# Side-chain swaps in an antibody Fv against a Bacillaceae DRBM domain-containing protein

The starting design was an antibody Fv that lay across the strands of its target, a DRBM domain-containing protein from Bacillaceae, with CDR-H3 reaching a helix. All structures and binding outcomes here were computed, not measured.

Target sequence: MQTIDIIDRRVSRFMNDYNDEIEMEIIKYPDYYKVVVMICQEEPPFKDFIGIGTDKRSGRRAARKALNDLYLEAYSE

Starting design: VH: QVQLQQSGAELMKPGASVKISCKSTGYTFTTKIMEWIKQRPGHGLEWIGEINLEDGPTNYNEKFKGKATFTADTSSNTAYMQLSSLTFEDSAVYYCARFSKKVPSPLLAYWGQGTSVTVSS VL: DIVMTQSPSSLSASLGGRVTITCKASQDISRKVGWYQHRPGKGPRLLIHYSSRLHPGIPSRFSGGGSGRDYSFNISNLEPEDIATYYCLQVYFGYTFGGGTKLEIK

Predicted complex (target, then binder):
Amino acid sequence: MQTIDIIDRRVSRFMNDYNDEIEMEIIKYPDYYKVVVMICQEEPPFKDFIGIGTDKRSGRRAARKALNDLYLEAYSE
Amino acid sequence: QVQLQQSGAELMKPGASVKISCKSTGYTFTTKIMEWIKQRPGHGLEWIGEINLEDGPTNYNEKFKGKATFTADTSSNTAYMQLSSLTFEDSAVYYCARFSKKVPSPLLAYWGQGTSVTVSS
Amino acid sequence: DIVMTQSPSSLSASLGGRVTITCKASQDISRKVGWYQHRPGKGPRLLIHYSSRLHPGIPSRFSGGGSGRDYSFNISNLEPEDIATYYCLQVYFGYTFGGGTKLEIK
């Protein structure tokens, strides 16, 4: 029995157009998706930001929201 | 800077319900998600669940389903947690917390001052 | 569920000294761990994030490290205000706190 009621969880990594490695965690809860994204770095100066997105019906929309959220923090002037 | 201000201490009888508030002020660049944490004496800290303040989705630790109910009033930037059917096990300090988008994982950077709930007959 | 086993549960040390606190996760948590200071009457204060990164505004006498399942936290040059309970928190999946370490300064 899990402490948290989830249907599925996936973690993936990819390179973005800024040449940063992004880690994306997609969690499907019974009623919605939650996506958390971060920039993976081992050496300073760190881009210590996360983005979060949720959507009741679509993991892709939640992921898009999370990436937009991260990009506003990490790449906006 | 984000500040979280919680409602005051509550003295309650078993079987009653209590509603704790957490008002968020400061910059709007923090996440829209509010986390709730329980600290019972001798048992450390325990995650209760979360609510998205923008549109209302909630996620509860299974241990607290049926015990805790989260709501929010977006116009006042206030989150609420209701605890129902109070027992002595519900005597604790309860915190609201929010993580910062300026850390590389959802660690809780902003905390309220805590709300003490005491359940006694 | 991910269990965080924190050691020791309590600790006594001298001013100016150094202490080490550990947390062992029940699985690999990819450094998604933070360390918190908790003084009574206040909310917990985030000291260290992502295993070893100092949170802004925190003195460098606090430090952390580790990877995989094994994580450590250190306070050097102990000061009176360091009297507190300290917790690790994993955020790899869900939120799990360690059992806490009560630090006293003799």
């Amino acid at each position: 029995m899990q402490t948290i009621d989830i249907i599925d969880r996936r973690v993936s990594r990819f390179m973005n157009d800024y040449n940063d490695e992004i880690e994306m965690e997609i969690i499907k809860y019974p009623d919605y998706y939650k996506v958390v994204v971060m920039i993976c770095q081992e050496e300073p100066p760190f881009k210590d930001f996360i983005g979060i997105g949720t959507d009741k019906r679509s993991g892709r929309r939640a992921a898009r929201k999370a990436l937009n959220d991260l990009y506003l923090e990490a790449y906006s002037e | 800077q984000v500040q979280l201000q919680q409602s005051g201490a509550e003295l309650m009888k078993p079987g009653a319900s209590v509603k704790i508030s957490c008002k968020s002020t400061g910059y709007t660049f923090t996440t829209k998600i509010m986390e709730w944490i329980k600290q019972r004496p001798g048992h450390g800290l325990e995650w209760i669940g979360e609510i998205n303040l923008e549109d209302g989705p909630t996620n509860y630790n299974e241990k607290f389903k049926g015990k805790a109910t989260f709501t929010a009033d977006t116009s006042s930037n206030t989150a609420y947690m209701q605890l129902s059917s109070l027992t002595f096990e519900d005597s604790a300090v309860y915190y609201c917390a929010r993580f910062s988008k300026k850390v590389p994982s959802p660690l809780l950077a902003y905390w309220g001052q805590g709300t003490s709930v005491t359940v006694s007959s | 569920d991910i269990v965080m086993t924190q050691s020791p549960s309590s600790l006594s040390a001298s001013l100016g000294g150094r202490v080490t606190i550990t947390c062992k996760a029940s699985q690999d948590i990819s450094r998604k761990v933070g360390w918190y200071q908790h003084r009574p009457g206040k909310g917990p204060r985030l000291l260290i994030h992502y295993s070893s990164r100092l949170h802004p505004g925190i003195p460098s006498r606090f430090s952390g490290g580790g990877s995989g399942r094994d994580y450590s936290f250190n306070i050097s040059n102990l000061e009176p205000e360091d009297i507190a309970t300290y917790y690790c928190l994993q955020v790899y999946f869900g939120y799990t706190f360690g059992g806490g370490t009560k630090l006293e300064i003799k």

Numbering is sequential along each chain. Binder residues are marked heavy or light, and unmarked residues are the target's. Each step began from the parent sequence, the best design up to that point.

## Heavy I33->L

Heavy I33, in CDR-H1, rested against K34. The swap to leucine probably tightened binding, according to the prediction, and was carried forward. Leucine only grazed K34 and I52, but heavy T30 and T31 gained hydrogen bonds to D69 and the I52 backbone, respectively. Moving the side-chain branch may have let the loop settle.

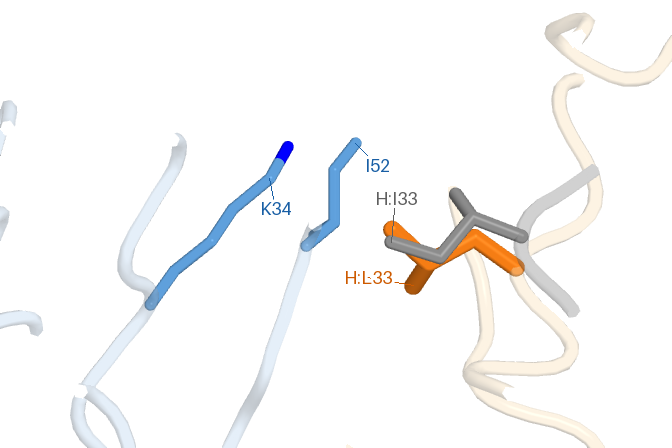
Heavy I33->L beside K34 and I52, with the old side chain gray, the new one orange and target residues blue. The close-ups each come from a single predicted structure, whose polar contacts are dashed; a bond that most other predictions lack is treated as absent in the text.

## Heavy P57->L

Heavy P57, in CDR-H2, lay against Y32 and K56. Leucine seemed to help predicted binding and was kept. It retained both contacts, while heavy D55 and the heavy T58 backbone gained hydrogen bonds to T54 and Y32, respectively. The recent CDR-H1 bonds disappeared. Removing proline plausibly freed CDR-H2 to fit better.

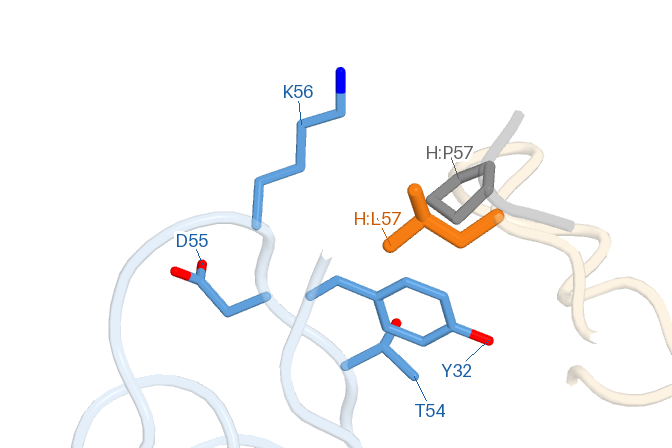
Heavy P57->L with Y32, T54, D55 and K56.

## Heavy P106->G

Heavy P106, in CDR-H3, sat against I50. Relative to the parent sequence, glycine was predicted to disfavor complex formation and was dropped. It scarcely reached I50, and heavy K102 lost its salt bridge to E73. The proline probably supplied both nonpolar surface and loop rigidity.

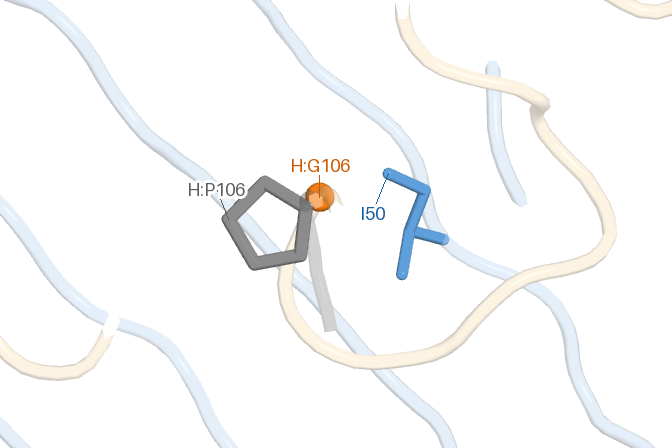
Heavy P106->G beside I50.

## Heavy T58->S and heavy F99->I

The heavy T58 backbone hydrogen-bonded to Y32, and heavy F99, in CDR-H3, covered I50 and I52. After the swaps to serine and isoleucine, the modelled binder held the target more tightly than the parent sequence did, and both were kept.

Both new residues made only marginal contact, but heavy L57 spread onto T54 and D55, and the heavy N59 backbone bonded to Y32. Smaller side chains may have let CDR-H2 seat more closely, though neither swap was tested alone.

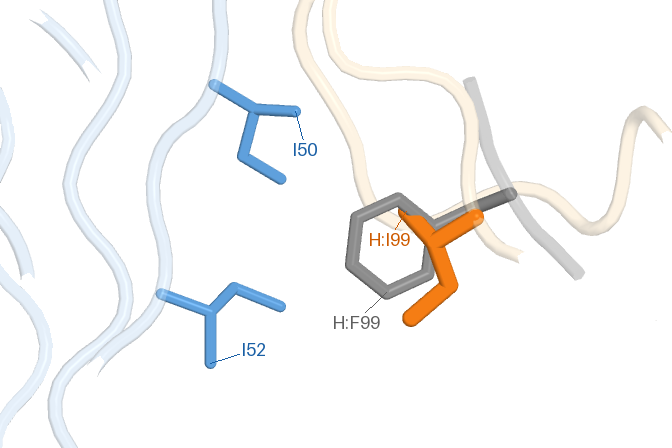
Heavy F99->I beside I50 and I52.

## Heavy S58->K and light H49->F

Heavy S58 grazed Y32, and light H49, in the framework, grazed D48. With lysine and phenylalanine, computed affinity seemed unchanged, so the parent sequence stood. The backbone bond to Y32 shifted from heavy N59 to heavy K58, perhaps an even trade.

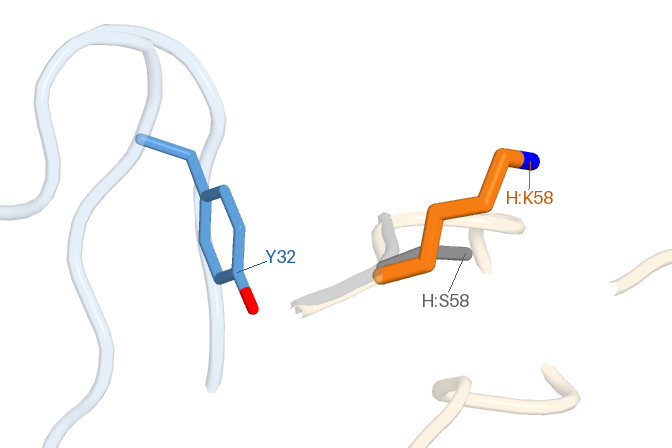
Heavy S58->K beside Y32.

## Light Y50->V and light R53->G

In CDR-L2, light Y50 touched C40 and hydrogen-bonded to E42. Light R53 bonded to the Q41 backbone, lay against F46 and formed a salt bridge with D48. The valine and glycine variant was a weaker predicted binder than the parent sequence and was dropped. Neither replacement kept a steady contact, probably because both were too short, but their separate costs were unresolved.

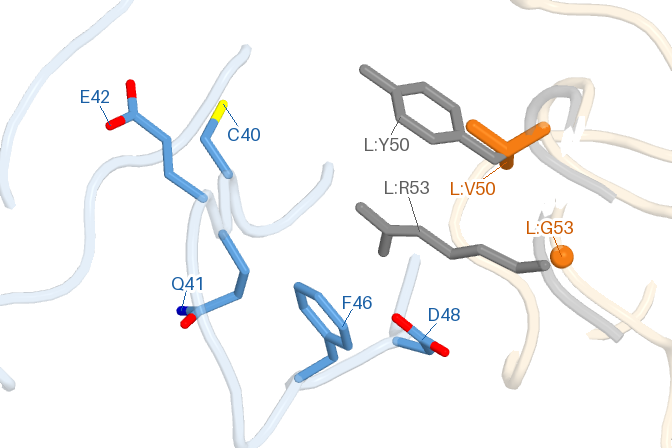
Light Y50->V and R53->G with C40, Q41, E42, F46 and D48.

## Light Y92->D

Light Y92, in CDR-L3, hydrogen-bonded to R9 through its backbone. Aspartate probably left modelled binding just as tight and was not adopted. The bond survived, suggesting that it did not need the ring.

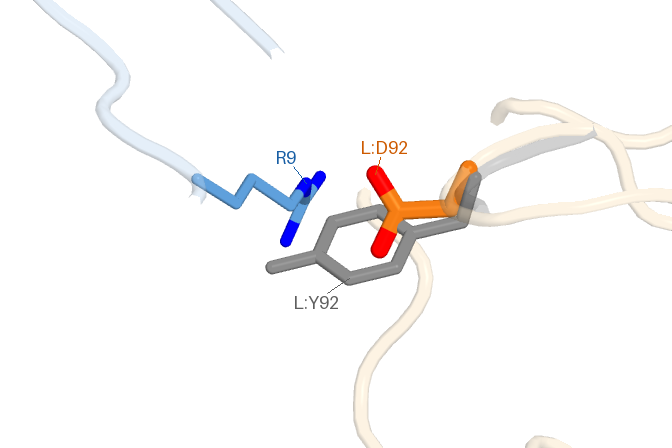
Light Y92->D beside R9.

## Light H49->F

Light H49, at the edge of D48, was now replaced alone. Phenylalanine seemed neutral for predicted binding and was not kept. It remained peripheral, and light Y50 lost its C40 and E42 contacts at no evident cost.

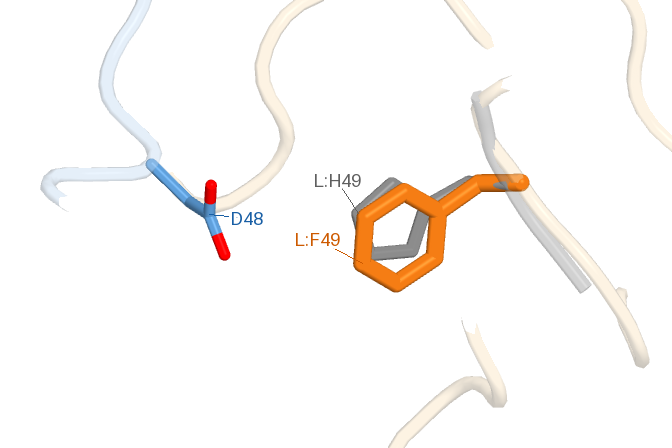
Light H49->F beside D48.

## Heavy T31->V and light G94->V

Heavy T31 rested on I52, while light G94, in CDR-L3, skimmed I4. Relative to the parent sequence, the two valines appeared to disfavor the modelled complex and were dropped. Light V94 settled against I4, but heavy V31 left I52, and heavy L57 lost T54 and D55. Either swap may have displaced CDR-H2.

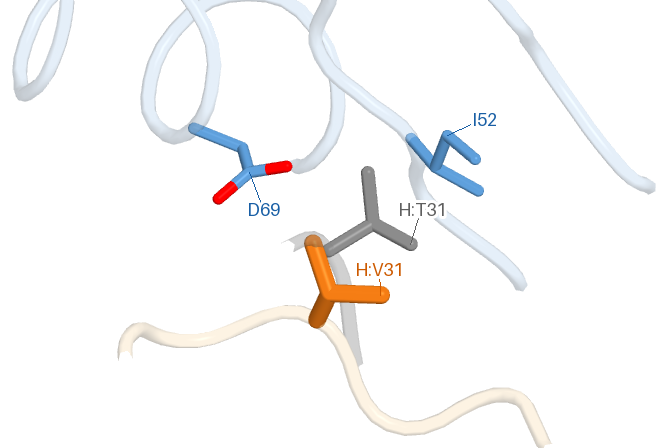
Heavy T31->V with I52 and D69.

## Light H49->N

Light H49 still made only glancing contact with D48. After the swap to asparagine, the binder was expected to hold on about as tightly as the parent sequence, which was retained. Asparagine had no stable contact, consistent with a position that contributed little.

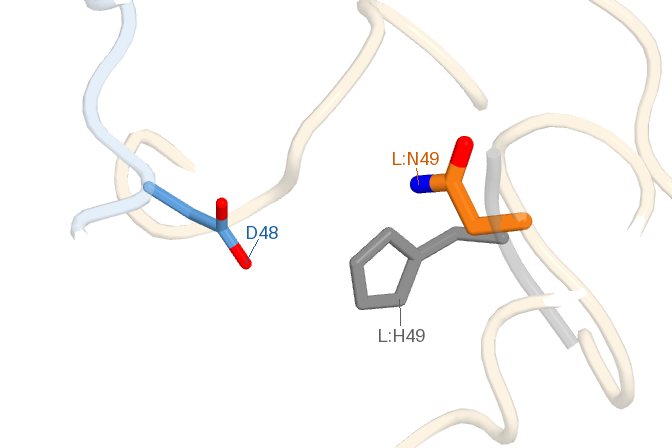
Light H49->N near D48.

## Light Y92->F

Light Y92, bonded to R9 by its backbone, lost its hydroxyl in this swap. Predicted affinity was seemingly the same, and the parent sequence stood. Phenylalanine preserved the bond, so the hydroxyl appeared dispensable.

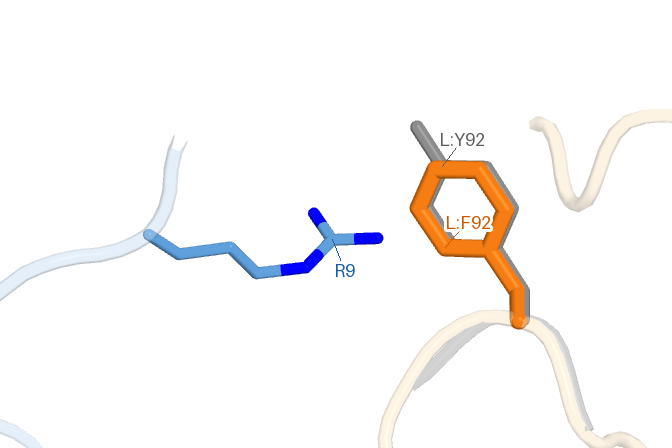
Light Y92->F beside R9.

## Light Y50->F

Light Y50 lay on C40 and hydrogen-bonded to E42. The phenylalanine variant was essentially no different from the parent sequence in computed binding and was not adopted. The ring stayed on C40 without the E42 bond, which apparently added little.

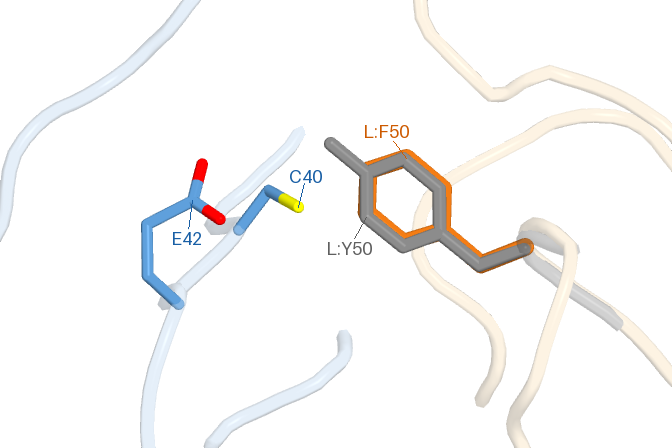
Light Y50->F with C40 and E42.

## Heavy V103->D

Heavy V103, in CDR-H3, brushed D48, F49 and I50. Aspartate probably left predicted binding just as tight and was not kept. Its contacts were equally faint, which may explain why a negative charge was tolerated near D48.

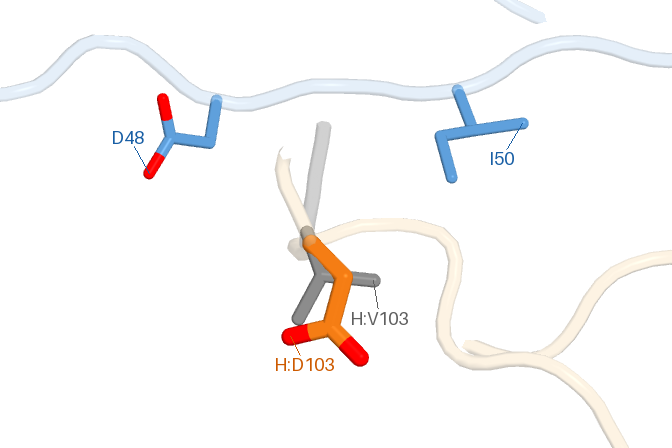
Heavy V103->D with D48 and I50.

## Heavy V103->S

The same loosely engaged heavy V103 was next swapped for serine. This seemed binding-neutral in the prediction, and the parent sequence stood. Serine also skimmed D48, F49 and I50, again suggesting a minor role for this side chain.

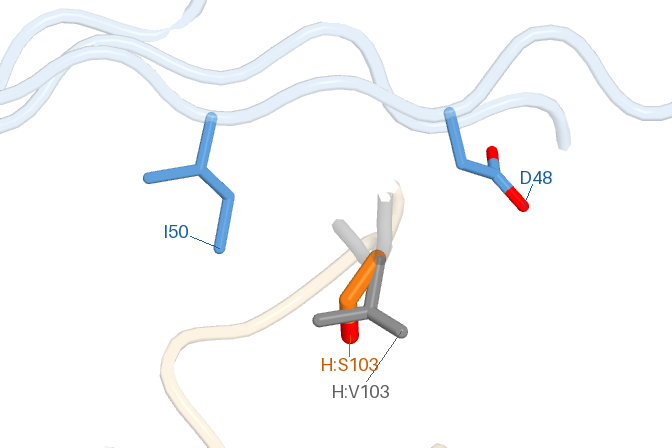
Heavy V103->S with D48 and I50.

## Light Y92->P

Proline replaced light Y92, whose backbone bonded to R9. Relative to the parent sequence, the swap was predicted to disfavor complex formation strongly and was dropped. The R9 bond vanished, as did CDR-H2 hydrogen bonds to T54 and Y29. Since aspartate and phenylalanine were tolerated, proline likely distorted the backbone and shifted the wider fit.

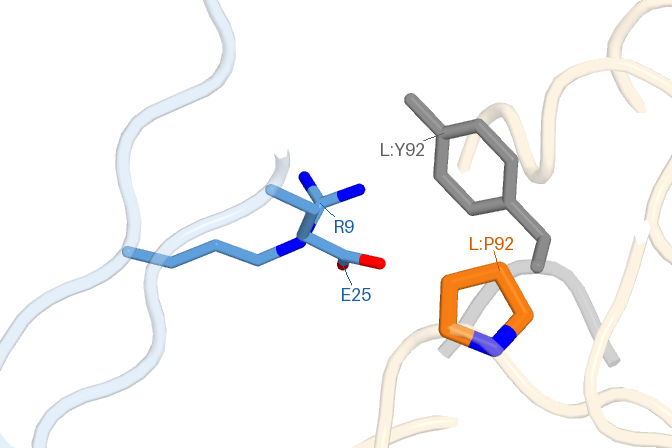
Light Y92->P with R9 and E25.

## Heavy N59->W

Heavy N59, in CDR-H2, nestled against Y29 and Y32 and hydrogen-bonded to both. The tryptophan variant was a far weaker predicted binder than the parent sequence and was dropped. Tryptophan touched I4 and both tyrosines and bonded to Y32, but the Y29 bond was lost, and heavy D55 and L57 both released T54. Its bulk probably pushed the loop away.

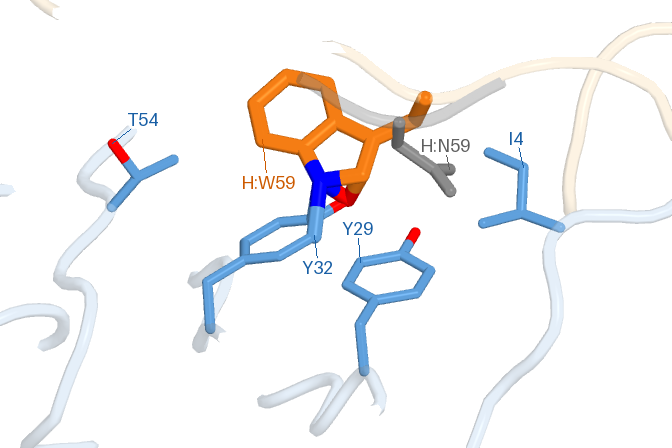
Heavy N59->W with I4, Y29, Y32 and T54.

## Heavy P104->I

Heavy P104, in CDR-H3, sat against C40 and D48. After the swap to isoleucine, the modelled binder held on more loosely than the parent sequence, which was retained. Isoleucine met M38 instead, and heavy K101 lost its hydrogen bond to the D69 backbone. Proline may have maintained the loop's shape.

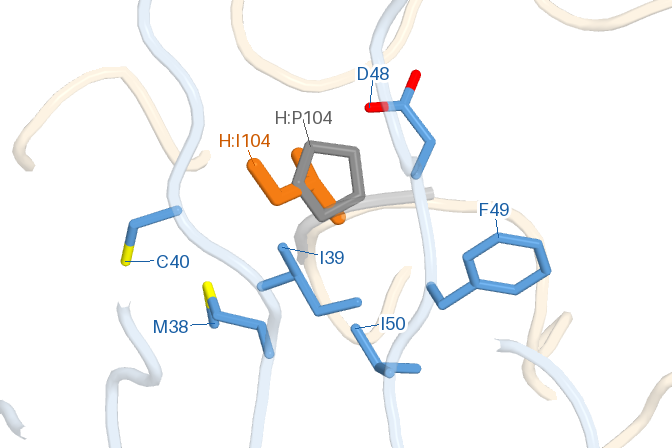
Heavy P104->I with M38, I39, C40, D48, F49 and I50.

## The resulting design

The best design carried heavy I33->L, P57->L, T58->S and F99->I. It was predicted to bind far better than the starting design, with a confidently modelled interface.

Final design: VH: QVQLQQSGAELMKPGASVKISCKSTGYTFTTKLMEWIKQRPGHGLEWIGEINLEDGLSNYNEKFKGKATFTADTSSNTAYMQLSSLTFEDSAVYYCARISKKVPSPLLAYWGQGTSVTVSS VL: DIVMTQSPSSLSASLGGRVTITCKASQDISRKVGWYQHRPGKGPRLLIHYSSRLHPGIPSRFSGGGSGRDYSFNISNLEPEDIATYYCLQVYFGYTFGGGTKLEIK

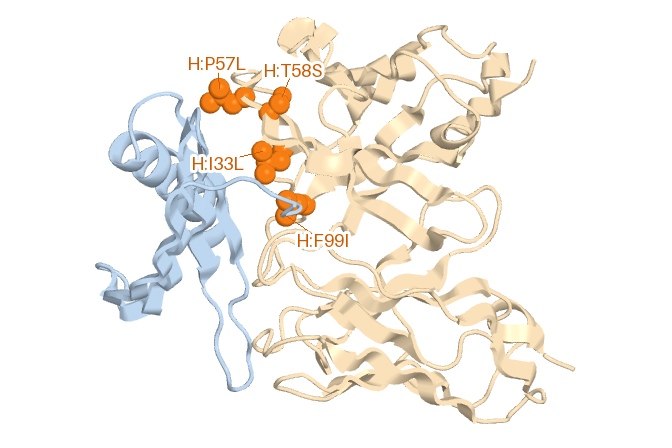
The whole final complex, with the target pale blue, the binder pale orange and side chains that differ from the start as orange spheres.

## What the predictions favored

Along the target's strands, the predictions favored aliphatic side chains: leucine at heavy 33 against I52, leucine at heavy 57 across Y32 and T54 through K56, and isoleucine at heavy 99, tested only together with serine at heavy 58. Compact, polar heavy N59 suited Y29 and Y32. In CDR-H3, prolines were preferred at heavy 104 and 106, against C40, D48 and I50.

Basic residues met the target's acidic surface: heavy K101 at D69 and E73, heavy K102 at E73, and light R31, K32 and R53 at E42, E23 and D48, respectively. Heavy E50 paired with K34, while aromatic heavy W47 and light F93 covered I4. None of these was swapped alone, so their importance was inferred from the structure.

Light 49 and heavy 103 tolerated every swap tried, and light 50 did not need its hydroxyl. The predictions argued against shortening light Y50 and R53 together, against paired valines at heavy 31 and light 94, and most strongly against proline at light 92 or tryptophan at heavy 59.